The target is small ribosomal subunit protein bS6 from unclassified Chloroflexota: MANRPYELMYLIQPGADEERLGAVSERIQSTITSLGGAVQKVVPPVRRRLAYEIGRHREGQYQVMEFTLPTEQARELDRTIKLTEDILRHLVVRRDGSKKEG

The starting nanobody, numbered sequentially along the chain, is: DVQLVESGGGLVQPGGSLRLSCAASGFTFSDYYMGWFRQAPGKEREFIGSIGSKRNYVFYAVSEKGRFTISRDNSKNTLYLQMNSLRPEDTAVYYCAALGSGRPTTSYEYWGQGTLVTVSS

Predicted structure:
Amino acid sequence: MANRPYELMYLIQPGADEERLGAVSERIQSTITSLGGAVQKVVPPVRRRLAYEIGRHREGQYQVMEFTLPTEQARELDRTIKLTEDILRHLVVRRDGSKKEG
Amino acid sequence: DVQLVESGGGLVQPGGSLRLSCAASGFTFSDYYMGWFRQAPGKEREFIGSIGSKRNYVFYAVSEKGRFTISRDNSKNTLYLQMNSLRPEDTAVYYCAALGSGRPTTSYEYWGQGTLVTVSS
Repeated sequence: MANRPYELMYLIQPGADEERLGAVSERIQSTITSLGGAVQKVVPPVRRRLAYEIGRHREGQYQVMEFTLPTEQARELDRTIKLTEDILRHLVVRRDGSKKEG
Repeated sequence: DVQLVESGGGLVQPGGSLRLSCAASGFTFSDYYMGWFRQAPGKEREFIGSIGSKRNYVFYAVSEKGRFTISRDNSKNTLYLQMNSLRPEDTAVYYCAALGSGRPTTSYEYWGQGTLVTVSS
């Protein structure tokens, strides 16, 4: 019946400027909504030094998004993120806990 | 010590405009990422957008792009939300929030008490 909650964390190449970061965010948000989901939060990116090299990068900009999505659409979202040029790494986690949330 | 105080809410007719302010104290405002949220009666708190500490990164919920503008004035420790073309479904309590500094986070560190915006014909 209802969409399930998810969290997306993604790493963007360190050279991406404000416009590029915005475009990546808009693409992901639009994909989520087109698949029947809703974006709940987008946190501005922060620079992080990586524990190990990804591609030829030892740092990047992490950004977090919280959203809801029909479970059957998670694979399609994952595919879209994988095809996004500026994203070096991503992780989509389904949130299942709802104990004492305020 | 930390305070976030929203102001500028009120009653406005559909199609109108309203500018909200969030005055911050008790922390180094210029180091913090900030955000705007709203909560309509009976609904979950909804993300409107967020802004980086130096005003160079603004991220909007896609549904709000084009109608709402987030800005900040670090010399006045104030965050702003300009709302245009208001509709009845924009009726909500609007909150500002401090995201923290220099780190990714999934939760906001400080929250204001909120200011009520009512859009009614």

All structures and binding changes here are computed predictions, not experimental observations.

Round 1 puts N56G+V58T into CDR2, where N56 and V58 only graze target E18. Carrying both, the binder forms a predicted interaction far stronger than that of the starting design. G56 still just brushes E18, but T58 hydrogen-bonds to it through both backbone and side chain. Binder R55 also comes to rest against target R47 and hydrogen-bonds to target Q61. Threonine adds a hydroxyl suited to a carboxylate, and glycine may let the loop settle, though their contributions can't be separated. This variant becomes the baseline.

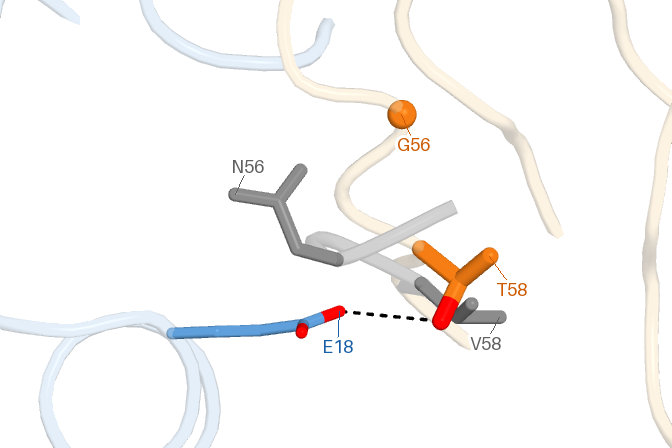
N56G+V58T beside target E18, with old side chains gray, new ones orange and target residues blue. Dashes in these pictures mark polar contacts in a single prediction; the text goes by what most predictions agree on, which may be fewer bonds.

Round 2 is F59S, at a CDR2 ring that lies against target L21, S25, V42, P44, P45 and Q63. In the model, the variant behaves as a severely compromised binder. No reliable pose emerges, probably because serine is too small and polar to cover this largely hydrophobic patch.

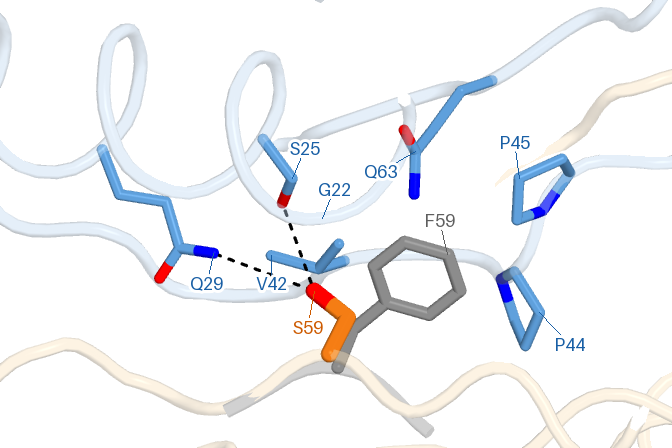
F59S with target S25, V42, P44, P45 and Q63.

Round 3, T58K, replaces the threonine that hydrogen-bonds to target E18. With this substitution, the complex is expected to form far less readily than the baseline's. The binder can't be placed with confidence. Lysine might look attractive beside a glutamate, but a long, flexible chain presumably can't reproduce threonine's short-range geometry.

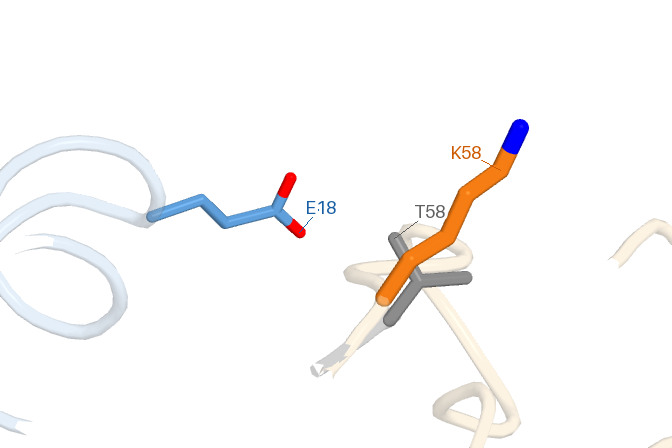
T58K beside target E18.

Round 4 moves to CDR3 with Y108D+E109Q. Y108 has no consistent target contact, while E109 makes a salt bridge with target K41, sits near the like-charged target E101 and shares a backbone hydrogen bond with target G102. Carrying the pair, the binder has a much weaker computed interaction than the baseline. Its pose is uncertain. Losing the charge that pairs with K41 is a plausible cause, but either substitution could be responsible.

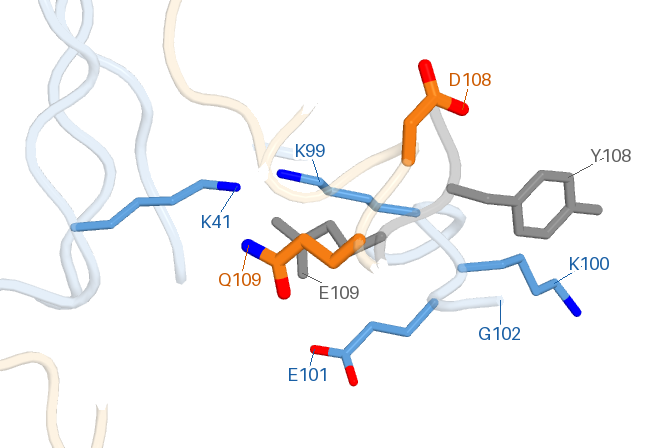
Y108D+E109Q overlaid on the baseline pose, near target K41, E101 and G102.

Round 5, F59M+E109W, changes both the ring on the target's hydrophobic patch and the partner of target K41. The variant is modelled as a far poorer binder, with no dependable placement. Methionine lacks the flat ring and tryptophan lacks the charge, so both may contribute.

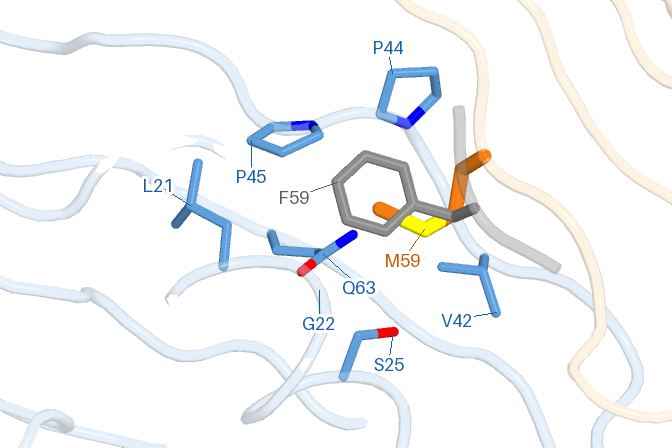
F59M among target L21, V42, P44, P45 and Q63.

Round 6 tries F59V, again at the ring spanning target L21, V42, the two prolines and their neighbors. If the binder takes this substitution, the complex is predicted to form much less readily. V59 reaches only V42, and binder R55 loses target R47 and Q61, although binder Y57 picks up target P45. Hydrophobicity alone seems insufficient without phenylalanine's reach.

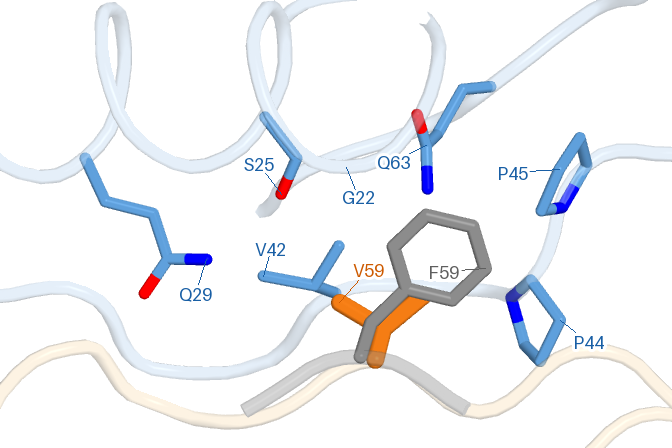
F59V with target V42, P44, P45 and Q63.

Round 7 is Y108A, at the tyrosine with no consistent target contact. Carrying it, the binder forms a far weaker predicted interaction than the baseline. There is no trustworthy pose, and the contacts don't explain the loss. The ring might support the shape of CDR3.

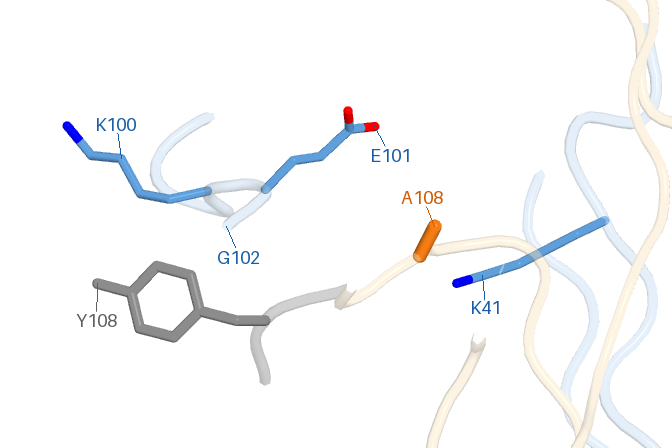
Y108A overlaid on the baseline pose, near target K41, K100, E101 and G102.

Round 8 is R55D+Y57N. R55 hydrogen-bonds to target Q61 and lies against target R47 despite their shared charge, while Y57 rests on target E18 and L21. The variant behaves in the model as a badly compromised binder and finds no clear pose. Any benefit from putting an acid near R47 is apparently outweighed, perhaps because both new side chains are too short for the old contacts.

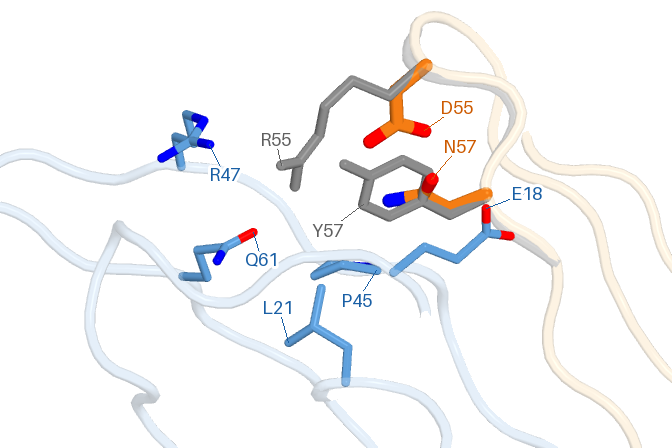
R55D+Y57N overlaid on the baseline pose, with target E18, L21, R47 and Q61.

Round 9 is S50T+F59Y. S50 hydrogen-bonds to the backbone of target V42 and touches target P44, beside the patch under binder F59. With both changes, the complex is expected to form far less readily. T50 touches V42 and P44 but lacks the hydrogen bond, Y59 loses target L21, and binder R55 lets go of target R47 and Q61. This area may have little room for an extra methyl or hydroxyl, though the pair doesn't reveal which matters.

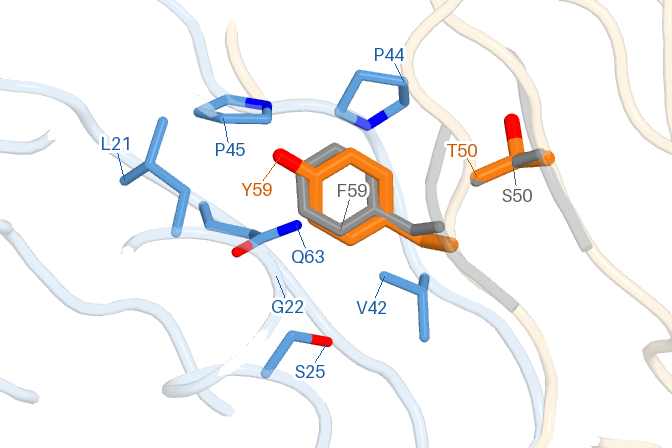
S50T+F59Y with target L21, V42, P44, P45 and Q63.

Round 10, Y57R, replaces the ring lying on target E18 and L21. With arginine there, the computed interaction is much weaker than the baseline's, and the binding geometry is unresolved. A possible charge pair with E18 seems a poor trade for aromatic packing.

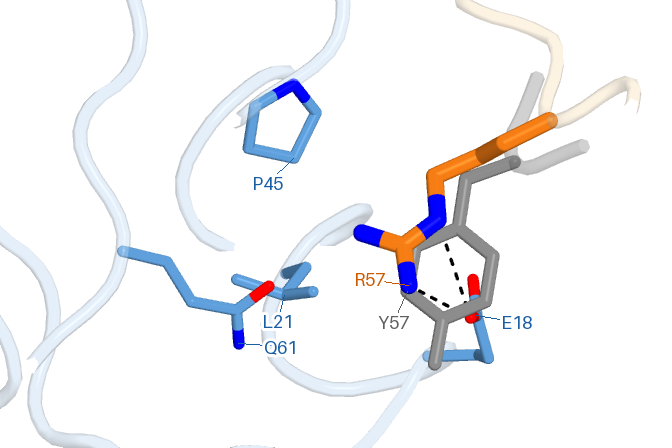
Y57R near target E18, L21, P45 and Q61.

Round 11 is G102F+E109F. The binder's G102 skims target R48, and E109 holds the salt bridge to target K41. The variant is predicted to be a much worse binder, with no settled pose. Phenylalanine can't keep that salt bridge, a likely cost, and the effect of bulk at binder position 102 isn't isolated.

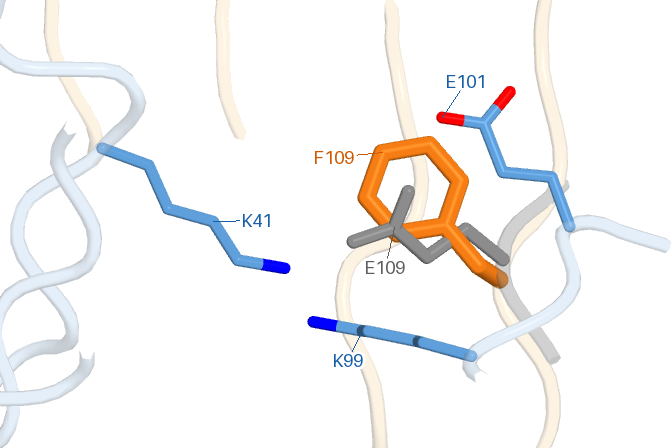
E109F overlaid on the baseline pose, near target K41, K99 and E101.

Round 12, Y57F+G102L, alters the ring on target E18 and L21 and the glycine near target R48. If the binder takes both, the complex is predicted to form about as readily as before. F57 keeps both contacts and L102 merely grazes target V46, suggesting that the tyrosine hydroxyl is dispensable. Neither substitution is carried forward.

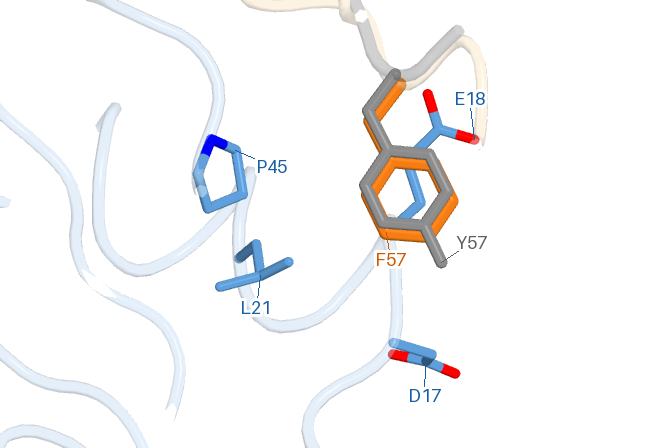
Y57F with target D17, E18, L21 and P45.

Round 13 tries Y57H at the same contact with target E18 and L21. Carrying histidine, the binder forms a far weaker modelled interaction than the baseline. H57 keeps E18 but loses L21. Binder T58 also loses its backbone hydrogen bond to E18, and binder R55 no longer rests on target R47. A larger, less polar ring probably helps seat this whole stretch of CDR2.

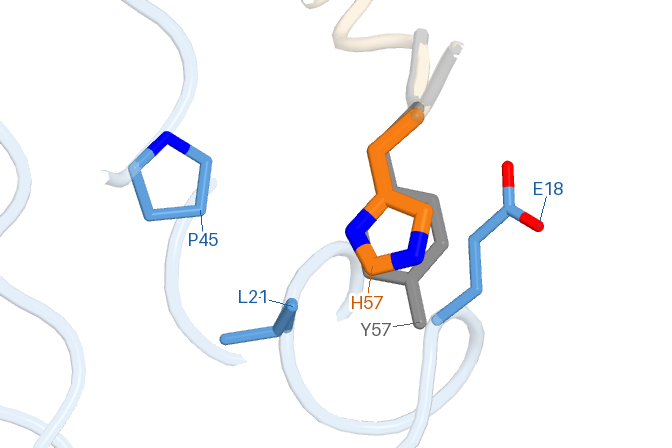
Y57H with target E18, L21 and P45.

Round 14 is Y33F in CDR1, where the baseline's tyrosine sits on target V43 and P44. In the model, the variant behaves as an improved binder. F33 keeps those contacts and adds target V46, while binder F59 gives up target S25. Dropping the hydroxyl likely suits this nonpolar surface. The baseline is now N56G+V58T+Y33F.

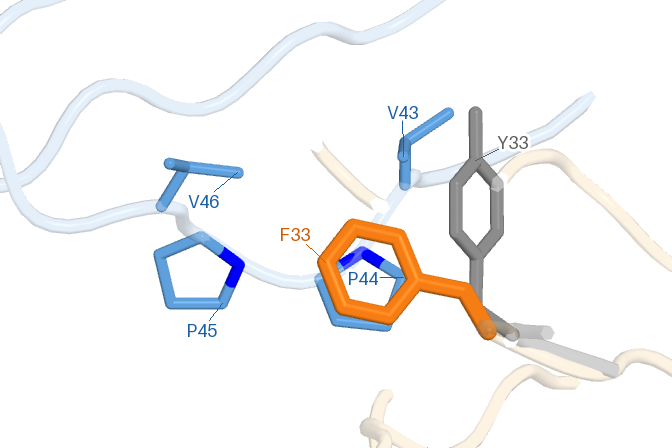
Y33F against target V43, P44, P45 and V46.

Round 15, E109V, replaces the glutamate that pairs with target K41 and now lies near target E66. With valine there, the complex is expected to form far less readily, and no convincing pose appears. This single substitution suggests that the salt bridge is worth more than relief from repulsion by E66.

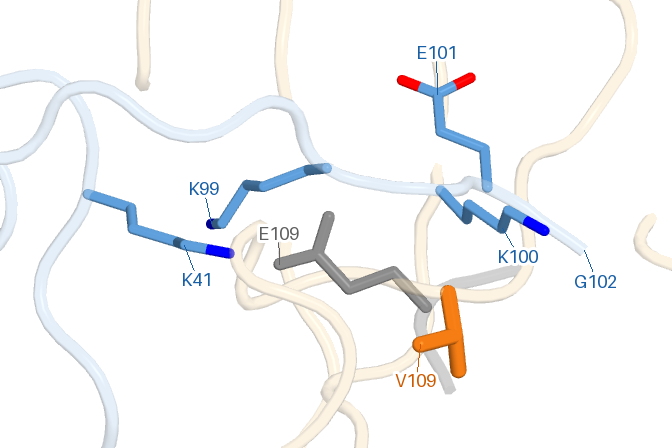
E109V overlaid on the baseline pose, near target K41 and E101.

Round 16 is P104F, at a CDR3 proline in marginal contact with target R48. Carrying it, the binder forms a predicted interaction that roughly matches the baseline's. F104 does lie against R48, but the added contact appears to bring no net benefit, so proline stays.

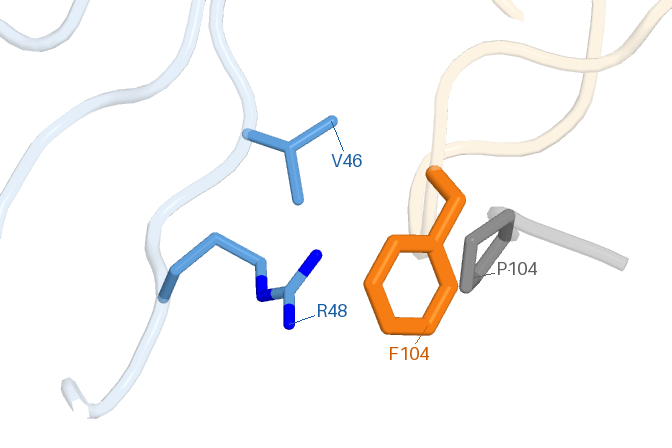
P104F near target V46 and R48.

Round 17, F33L+Y57K, replaces one ring on target V43, P44 and V46 and another on target E18 and L21. The variant is modelled as a heavily compromised binder and can't be positioned reliably. Lost aromatic packing at either site could account for that.

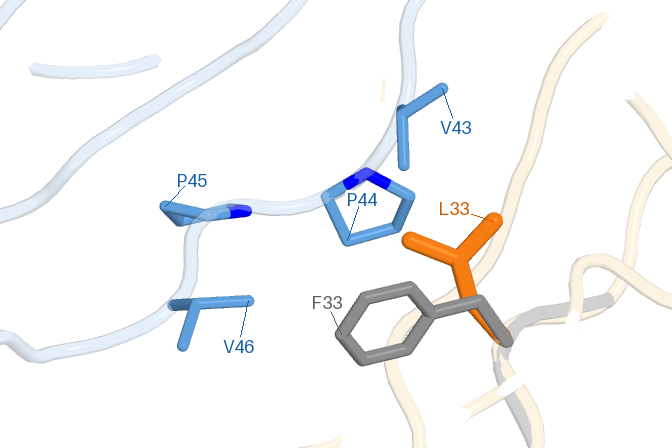
F33L overlaid on the baseline pose, with target V43, P44, P45 and V46.

Round 18 is R103L, at a CDR3 arginine that only brushes target R48. After this substitution, the complex is predicted to form about as readily as the baseline's. L103 makes the same glancing contact, so this side chain probably contributes little. The baseline keeps its arginine.

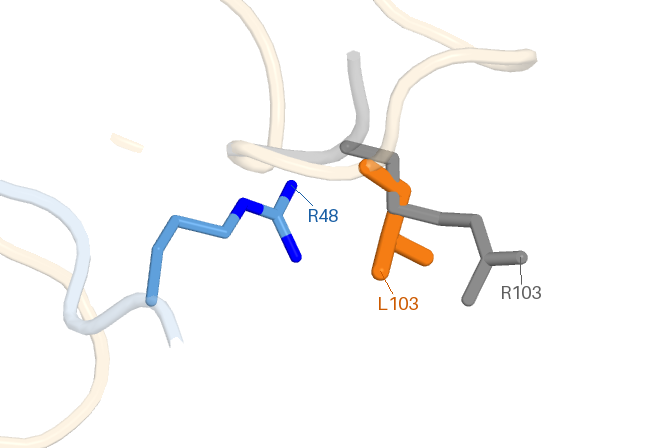
R103L beside target R48.

Round 19, F33R, changes the ring covering target V43, P44 and V46. Carrying arginine, the binder has a far weaker computed interaction than the baseline and no well-defined pose. These nonpolar side chains presumably offer nothing to compensate for burying a charge.

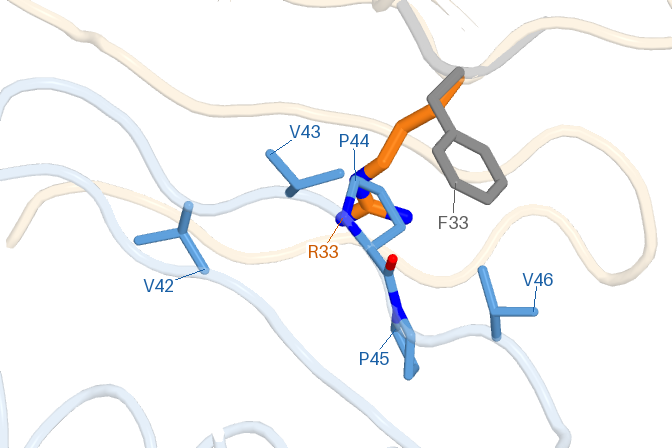
F33R overlaid on the baseline pose, with target V42 through V46.

The best design overall is Y33F+N56G+V58T, predicted to bind far better than the start: DVQLVESGGGLVQPGGSLRLSCAASGFTFSDYFMGWFRQAPGKEREFIGSIGSKRGYTFYAVSEKGRFTISRDNSKNTLYLQMNSLRPEDTAVYYCAALGSGRPTTSYEYWGQGTLVTVSS

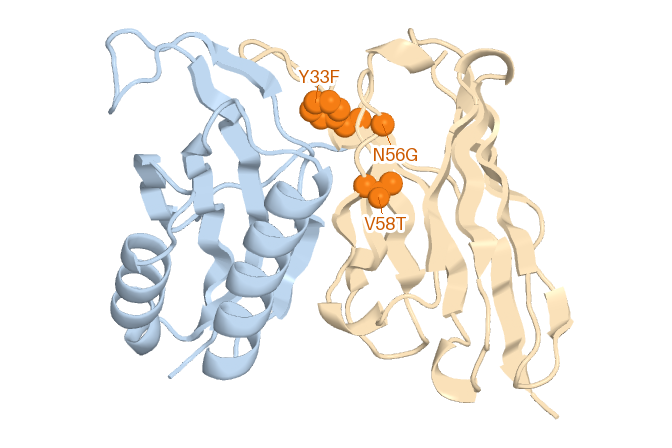
The final complex, with the target pale blue, the binder pale orange and the side chains that differ from the start as orange spheres.

For this target, the predictions favor aromatic rings over the nonpolar surface formed by L21 and V42 through V46. On the binder, that means phenylalanine at 33 and 59, and tyrosine or phenylalanine at 57. Around those rings they favor well-placed polar groups: T58, alongside G56, for target E18; S50 for the backbone of target V42; R55 for target Q61; and E109 for target K41. Binder Y108 is worth keeping despite having no steady contact.

The framework also contributes in the model, though these positions go untested. Binder F37 and F47 cover the area around target K41, and the backbones of binder Y60 and V62 hydrogen-bond to target Q29.

The predictions argue against shrinking binder F59, combining S50T with F59Y, putting histidine at 57, adding positive charge at 33, 57 or 58, or removing the acid at 109. Extra hydrophobic bulk at binder positions 102 to 104 can be tolerated, but brings no predicted gain.